# Reading a minibinder's interface with a TPRKB-like protein

The starting design is a 63-residue minibinder, modelled with its first and third helices lying against the target and its tail running beside a strand near the target's N-terminus. The target is the EKC/KEOPS complex subunit TPRKB-like isoform X1 from Malacalcyonacea, or possibly one domain of it.

Target sequence: MDVNHSLELYPDYSISVALFDSVSNKLQLKEMLIQGKLDAALVNATMVPDVFPVLLAANKAVHLSENGKTKTRSIYSELVFNLSPSNNISESLKTFGLNDKDACLLVVVINKVGESNKTSCIHSLVEGEKIPLERLSSLADEKRIKTVYKIPEIELTCGSLTDAVVLRMATKDAG

Starting binder: MTYLEVFEMLAEFLKFVFGPSTDEVFEEALKQVKKEDSEDGIRKIAASFIRSQRRHFLRRSSS

Computed backbone of the complex, before any changes:
């Protein structure tokens, strides 16, 4: 089902992650994002092998936002950027964000204690089927993930695809 | 970049999530990395560390 996660270092925040398939209103959702009327991150589910990377990206986005160090316009674009191994913002948002090709998406909502919980309202805007997060591994495009994150096959002999993704997220600012 | 430097960056990245509660687990993993001569062995330690943190993290999440 959905994951609801309280942030240990930022206890005033919680993160909700839900997976939708057969989404038919992506153009409407994109327009709402552009207009600033959709307070959520819409992530390309085929680029995500497991929920853990998404939760890490969200935690980093909250941290950066709380410290005034975001590189993108919003906490949600920051979340999507944080998933990417690239420091090119436009490329990252194109690869990991809402796109025209895929009917499945992850909806990530960040709620703050003392404010109304937005999750149900936002989920009601998605015209699609909410499916268990366990389905994420079967929807992931493992070949594209390996290409985009530049994961050599030998690394997968000693760790999972998820492990390799997390490592690339952690080291993208190396240098 | 050395695998020690990679491991240190991984720990720094995970601090956004766990704060100091991961310090002891990280220090034990670091001791093992410093003793390891092989690239393959270090990869296994890194993967094991990530899986441990994932398990710990998801135990506190609700569905």
């Amino acid at each position: 089902m959905d994951v609801n996660h309280s942030l240990e270092l930022y206890p005033d925040y919680s993160i909700s992650v839900a997976l939708f398939d057969s989404v038919s209103n992506k153009l409407q959702l994109k327009e709402m994002l552009i207009q600033g009327k959709l307070d959520a991150a819409l992530v390309n589910a085929t680029m995500v092998p497991d929920v853990f990377p998404v939760l890490l990206a969200a935690n980093k986005a909250v941290h950066l936002s709380e410290n005034g160090k975001t590189k993108t316009r919003s906490i949600y674009s920051e979340l999507v950027f944080n998933l990417s191994p690239s420091n090119n913002i436009s490329e990252s948002l194109k690869t990991f964000g809402l796109n025209d090709k895929d009917a499945c998406l992850l909806v990530v909502v960040i709620n703050k204690v003392g404010e109304s919980n937005k999750t149900s309202c936002i989920h009601s805007l998605v015209e699609g089927e909410k499916i268990p997060l366990e389905r994420l591994s079967s929807l992931a495009d493992e070949k594209r993930i390996k290409t985009v994150y530049k994961i050599p096959e030998i690394e997968l002999t000693c760790g999972s695809l998820t492990d390799a993704v997390v490592l690339r997220m952690a080291t993208k600012d190396a240098g | 970049m050395t695998y020690l430097e990679v491991f240190e960056m991984l720990a720094e990245f995970l601090k956004f999530v766990f704060g100091p509660s991961t310090d002891e687990v990280f220090e034990e993993a670091l001791k093992q990395v410093k003793k390891e001569d092989s690239e393959d062995g270090i990869r296994k330690i890194a993967a094991s560390f990530i899986r441990s943190q994932r398990r710990h993290f998801l135990r506190r999440s609700s569905s």

Helix 1 brings the binder's Leu10, Phe13 and Leu14 to a largely nonpolar surface that includes the target's Leu56, Leu167 and Ala170. On helix 3, the binder's Arg51 and Arg54 form salt bridges with the target's Asp163 and Asp50, respectively.

All structures and binding outcomes here are computed, and none has been measured. Each step edits the template, meaning the leading binder at that point, and is judged against it.

## Helix 3 and its neighbours on helix 1

Step 1 is R43Y, on helix 3, where the binder's arginine rests against the target's Cys158. Does it make a weaker binder?

Result: No, a stronger one is predicted. Tyr43 keeps Cys158 and adds the target's Glu155 and Leu167, while the binder's Asp40 meets the target's Ile154. A broad ring probably covers this partly nonpolar patch better than a flexible, charged chain. R43Y enters the template.

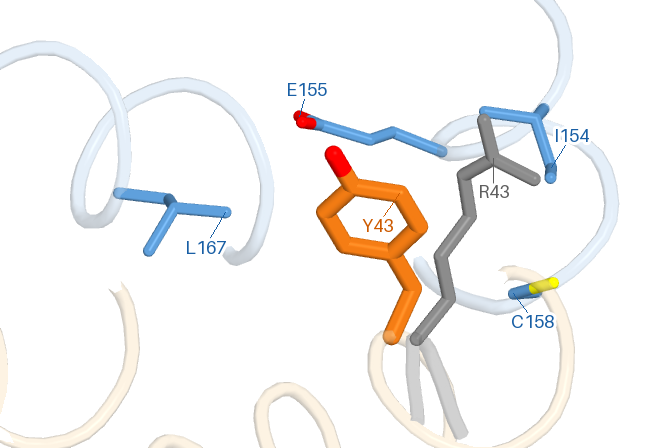
R43Y near the target's Ile154, Glu155, Cys158 and Leu167, with the old side chain gray, the new one orange and target residues blue. Only one of the repeated predictions is pictured each time, with dashes for its possible hydrogen bonds; some don't hold up in repeat predictions, and the text doesn't count them.

Step 2 is F16K+Y43D. The binder's Phe16, on helix 1, touches the target's His63, and Tyr43 covers the patch just described. What happens to affinity?

Result: Predicted affinity falls sharply, and the variant finds no reliable placement. Both edits swap a ring for a charge, and Asp43 could be repelled by the target's Glu155, but their effects cannot be separated. The template stays.

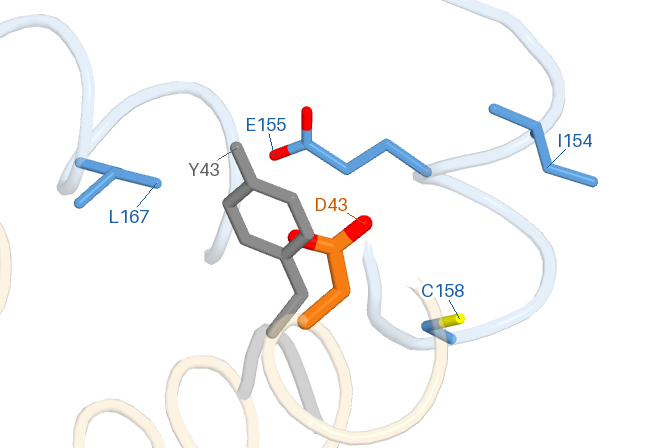
Y43D with the target's Ile154, Glu155, Cys158 and Leu167.

## Along helix 1 and across to helix 3

Step 3 is L14F+F16M. The binder's Leu14 leans on the target's Leu56, and Phe16 on its His63. Would this variant outcompete the template?

Result: Yes, the prediction suggests it would. Phe14 spans the target's Phe52, Leu56 and Val166. Met16 lies against the target's Lys60 and His63, and a backbone hydrogen bond links it to Asn59. Fuller filling of the hydrophobic surface may explain the gain, though neither edit can claim it alone. Both carry forward.

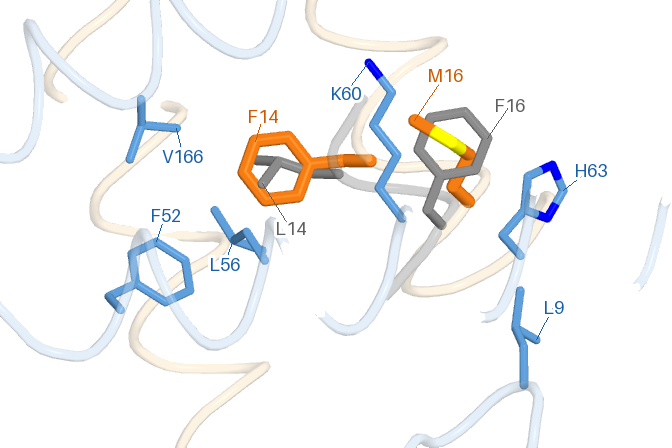
L14F and F16M among the target's Phe52, Leu56, Lys60, His63 and Val166.

Step 4 is V17A+S21K. The binder's Val17 touches the target's Asn59, while Ser21, in the following loop, has no lasting partner. Is binding weakened?

Result: No, modelled binding is stronger. Ala17 only grazes the target, and Lys21 has no lasting partner either. The new contacts are on helix 3, where His56, Phe57 and Leu58 reach the target's Glu8, Asn59 and Phe52, respectively. A smaller residue 17 might let that helix settle closer, but the edits were not tried apart. Both join the template.

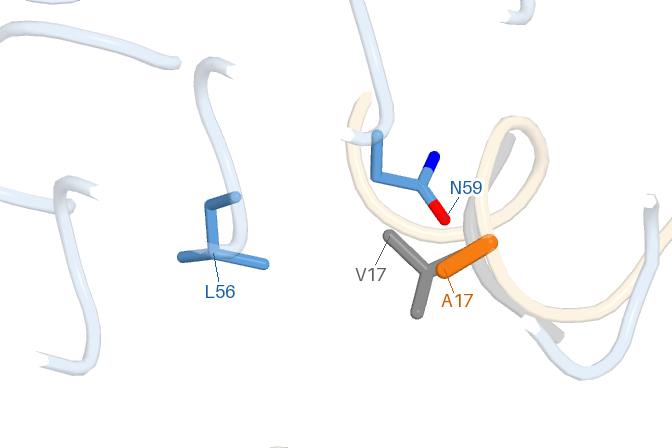
V17A beside the target's Leu56 and Asn59.

Step 5 is F18L+F57M. The binder's Phe18 skims the target's Glu8 and Leu9. Phe57, on helix 3, nestles among the target's His5, Phe52, Leu55, Leu56 and Asn59. How does affinity respond?

Result: Computed affinity drops steeply. Leu18 stays peripheral, and Met57 keeps most of the ring's neighbours but loses Asn59. The backbone hydrogen bond at the binder's Met16 also goes. Methionine may fill this pocket less well than a rigid ring, although this pair alone cannot show that. Neither edit is kept.

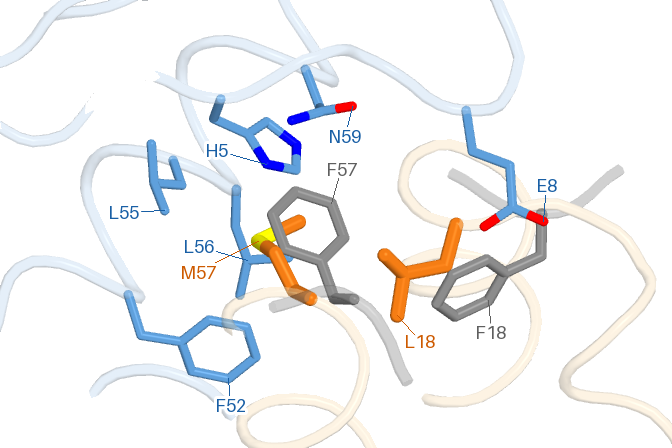
F18L and F57M with the target's His5, Glu8, Phe52, Leu55, Leu56 and Asn59.

Step 6 is F18L alone, replacing the ring that skims the target's Glu8 and Leu9. Would it beat the template?

Result: Probably not; they are predicted to be evenly matched. Leu18 brushes the same residues, and the binder's His56 loses its hydrogen bond at no clear cost. This points to F57M as the main source of the loss in step 5. The template is unchanged.

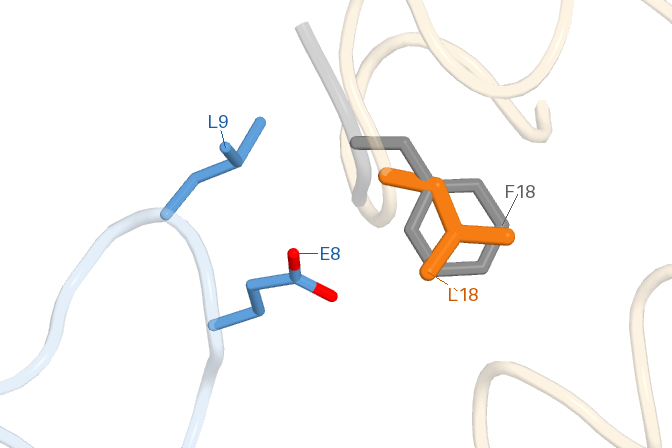
F18L next to the target's Glu8 and Leu9.

## The tail and the two helical faces

Step 7 is K15Y+S61Q. The binder's Lys15, on helix 1, makes glancing contact with the target's Leu9, and Ser61, in the tail, hydrogen-bonds to its His5. Does this pair loosen binding?

Result: Yes, binding is predicted to be weaker. Tyr15 remains marginal. Gln61 keeps the His5 bond and adds one to the backbone of the target's Ser6, but the binder's Arg60 loses its backbone pairing with that serine. The longer side chain may disturb the tail's alignment, though K15Y could contribute. Both are dropped.

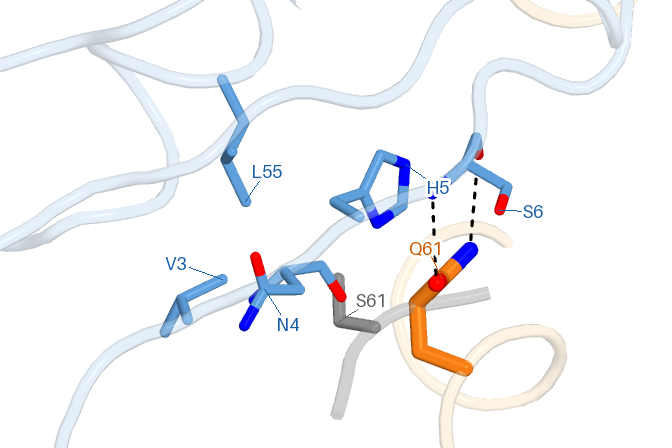
S61Q near the target's Val3, Asn4, His5, Ser6 and Leu55.

Step 8 is D40E+R51N, both on helix 3. The binder's Asp40 touches the target's Ile154, and Arg51 forms the salt bridge to its Asp163. What is the effect on affinity?

Result: No discernible effect is predicted. Glu40 shifts to the target's Cys158, and Asn51 hydrogen-bonds to Asp163. A neutral polar partner may be enough for that aspartate. The template stands.

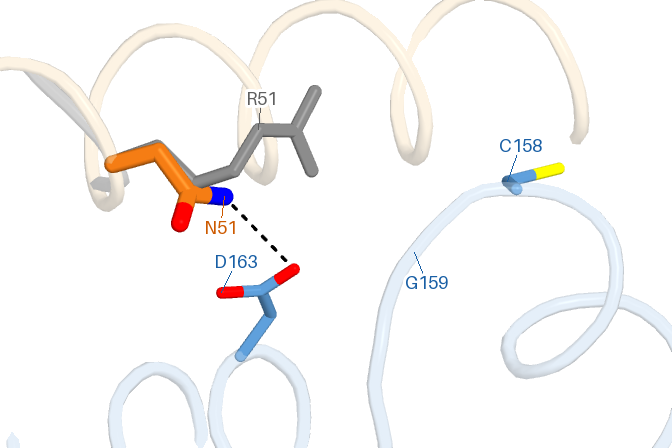
R51N with the target's Cys158, Gly159 and Asp163.

Step 9 is F13V+F18G, on helix 1. The binder's Phe13 sits against the target's Leu56, Met169 and Ala170, while Phe18 lies at the rim. Could this variant displace the template?

Result: No, it is expected to lose. Val13 no longer reaches Met169, and Gly18 scarcely meets the target. Valine covers less hydrophobic surface and glycine tends to destabilize helices, so either could be responsible. Neither is retained.

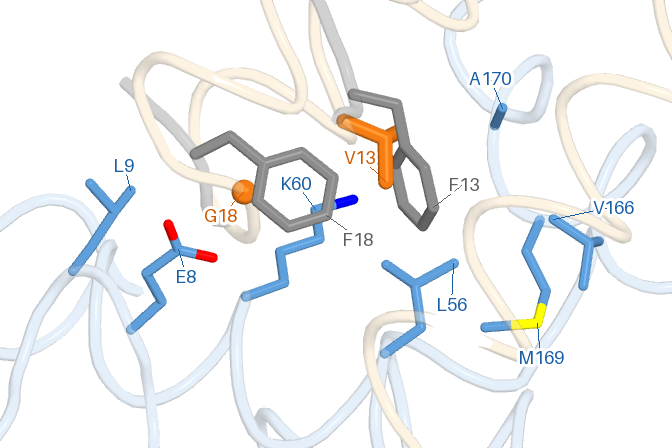
F13V and F18G with the target's Glu8, Leu9, Leu56, Met169 and Ala170.

Step 10 is Y43F+R54I. The binder's Tyr43 now contacts the target's Pro152, Ile154, Glu155, Cys158 and Leu167. Arg54 pairs with the target's Asp50 and lies against its Phe52. Is this a weaker binder?

Result: Yes, much weaker in the model. Phe43 holds only Glu155 and Cys158. Ile54 keeps Phe52 but cannot form the salt bridge. Losing that charge pair is a plausible cause, although the edits are confounded here. The template stays.

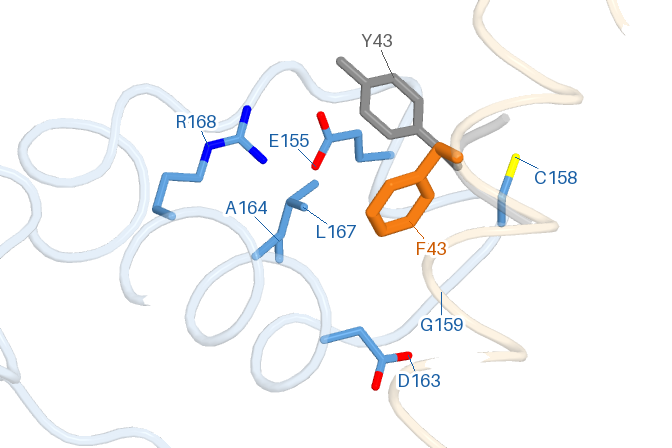
Y43F with the target's Glu155, Cys158, Asp163, Leu167 and Arg168.

## Near the ends of the chain

Step 11 is V6I+S63N. The binder's Val6, early in helix 1, grazes the target's Leu167 and Thr171, and the terminal Ser63 brushes its Met1, Asp2 and Val3. Does affinity shift?

Result: Computed affinity is about the same. Ile6 is just as lightly engaged, and Asn63 settles against the target's Val3. Both positions seem too peripheral for such modest changes to matter, and the edits are set aside.

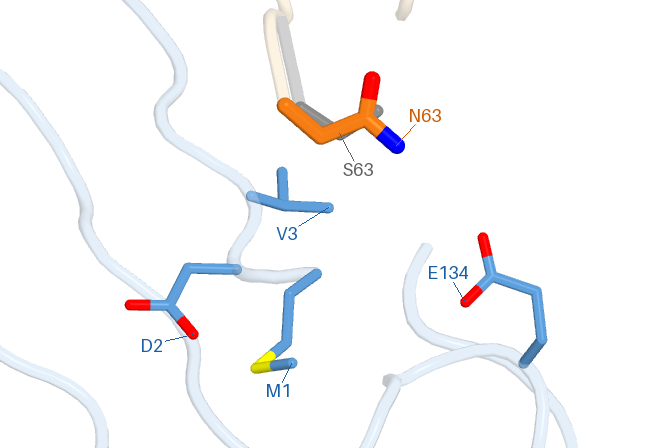
S63N near the target's Met1, Asp2 and Val3.

Step 12 is M9A, on helix 1, where the binder's methionine reaches the target's Thr171, Asp173 and Ala174. Would the variant win out over the template?

Result: Probably not; the prediction is a tie. Ala9 keeps only Thr171, so the contacts at the target's very end apparently add little. Met9 stays.

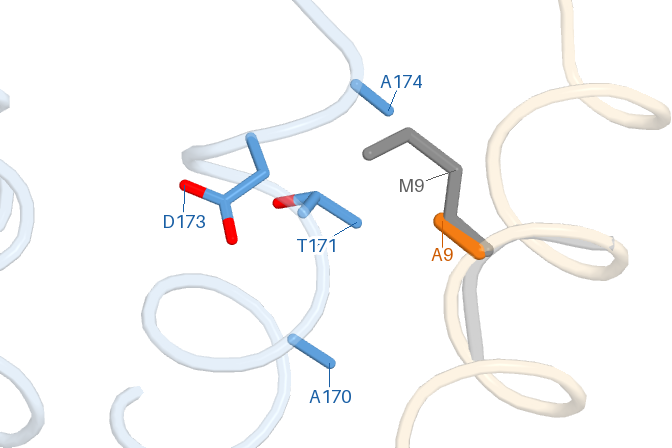
M9A with the target's Ala170, Thr171, Asp173 and Ala174.

## Along helix 3

Step 13 is D40E alone, at the binder's contact with the target's Ile154. Does it weaken binding?

Result: No, predicted binding is essentially unchanged. Glu40 touches both Ile154 and Cys158 of the target without evident benefit. This suggests that R51N was also close to neutral in step 8. The template keeps Asp40.

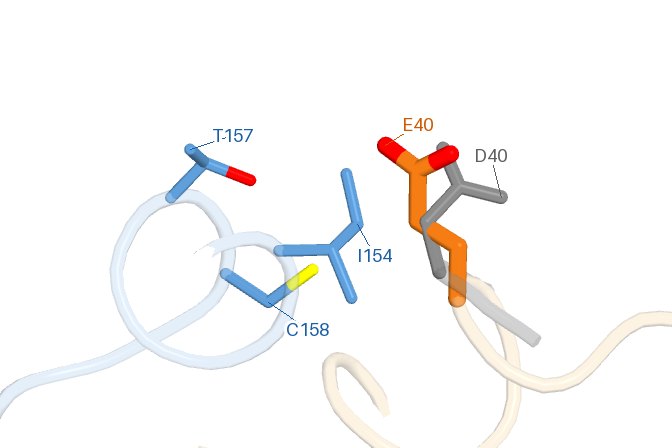
D40E beside the target's Ile154, Thr157 and Cys158.

Step 14 is E39I+Y43L. The binder's Glu39 has no persistent target contact, while Tyr43 stretches from the target's Pro152 to its Leu167. How does affinity fare?

Result: The model shows no clear difference. Ile39 stays uninvolved, and Leu43 touches only the target's Glu155 and Cys158, as Phe43 did. Tyrosine's hydroxyl and wider reach therefore look dispensable, at least alongside E39I, which turns suspicion in step 10 toward R54I. The template holds.

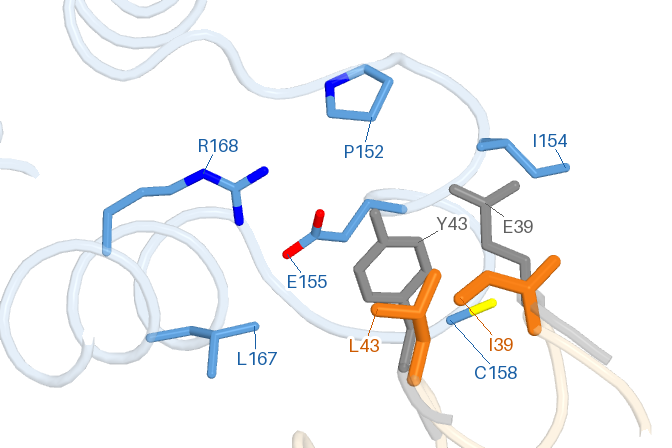
E39I and Y43L with the target's Pro152, Ile154, Glu155, Cys158 and Leu167.

Step 15 is R54H, replacing the binder arginine that meets the target's Asp50 and Phe52. Would it outcompete the template?

Result: No, it is predicted to lose. His54 keeps Phe52 but forms no salt bridge, and the binder's Leu58 slips off Phe52. Histidine is shorter and mostly uncharged at neutral pH. Both it and isoleucine give up Asp50, suggesting that this charge pair matters. Arg54 stays.

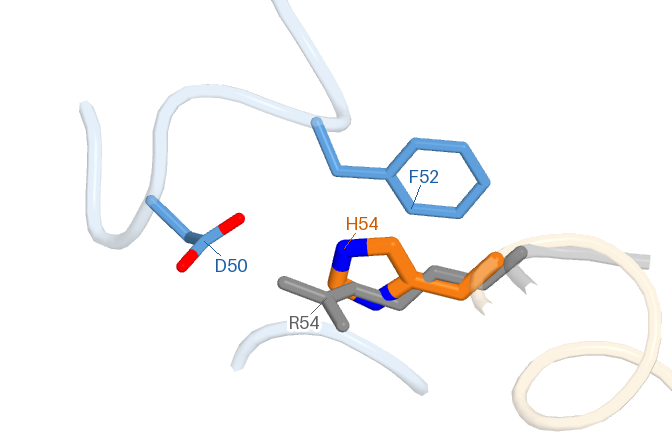
R54H with the target's Asp50 and Phe52.

Step 16 is R55E, a charge reversal at the next binder position, which has no regular target partner. Does binding suffer?

Result: No, computed binding holds level. Glu55 also stays clear of the target, probably explaining why its charge matters so little. The edit is not adopted.

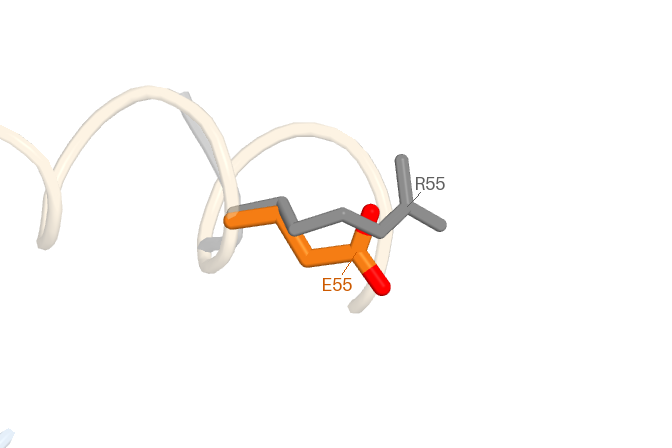
R55E, with no target residue close enough to be drawn.

## Around the target's Leu167 and N-terminal strand

Step 17 is L10D+E39R. The binder's Leu10, on helix 1, lies against the target's Leu167, while Glu39 makes no consistent contact. What does the pair do to affinity?

Result: Predicted affinity falls heavily, and no dependable bound arrangement emerges. Burying an aspartate against leucine would strip water from a charge with nothing to compensate. That makes L10D the likelier cause, though it is not isolated. Both edits are discarded.

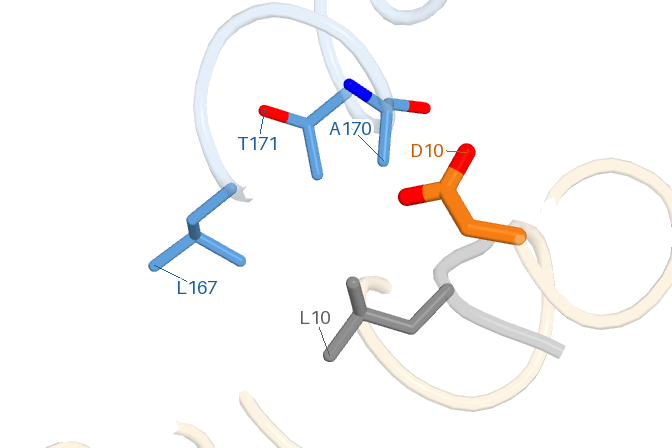
L10D, with the variant laid onto the earlier design's pose, near the target's Leu167, Ala170 and Thr171.

Step 18 is H56I+S61Q. The binder's His56 hydrogen-bonds to the target's Glu8, and Ser61 to its His5. Would this variant beat the template?

Result: No, the model expects it to lose. Ile56 has no stable partner. Gln61 lies against the target's His5 and Ser6 and bonds to the Ser6 backbone, while the binder's Arg60 again loses its backbone pairing there. The His56 bond vanished harmlessly in steps 6 and 14, so S61Q is the stronger suspect, though never tried alone. The template stays.

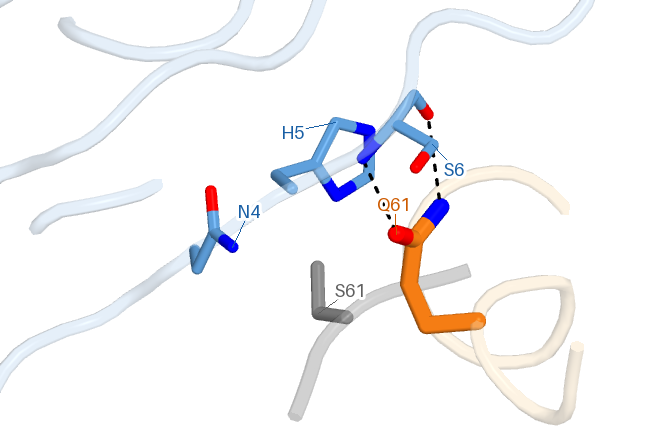
S61Q, with the old binder laid onto the new pose, beside the target's Asn4, His5 and Ser6.

## What this target wants

The best design is the template from step 4, carrying L14F+F16M+V17A+S21K+R43Y. It is predicted to bind far better than the start, with a confidently modelled interface.

Final binder: MTYLEVFEMLAEFFKMAFGPKTDEVFEEALKQVKKEDSEDGIYKIAASFIRSQRRHFLRRSSS

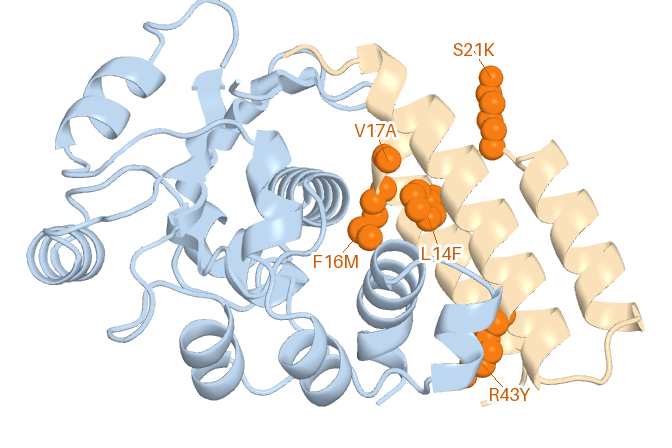
The whole final complex, with the target pale blue, the binder pale orange and side chains that differ from the start as orange spheres.

The predictions favor a hydrophobic centre: the binder's Leu10 against the target's Leu167, and aromatic rings at binder positions 13, 14 and 57 around the target's Leu56 and Phe52. Binder position 43 appears to suit an uncharged, bulky residue such as tyrosine or leucine beside the target's Cys158. The binder's Met16 and small Ala17 belong to favored pairs, though their individual worth is unknown.

Among polar contacts, the predictions favor the binder's Arg54 opposite the target's Asp50, and a small Ser61 in a tail whose backbone pairs with the target's Asn4 and Ser6. The binder's salt bridge from Arg51 looks replaceable, and its positions 6, 9, 40, 55 and 63 tolerate the changes tried, as does 18 with leucine.

They argue against putting charges on the hydrophobic contacts, giving up the rings at binder positions 13 and 57, removing Arg54 or lengthening residue 61. Apart from the Arg54 lesson, those cautions rest on paired edits and remain less certain.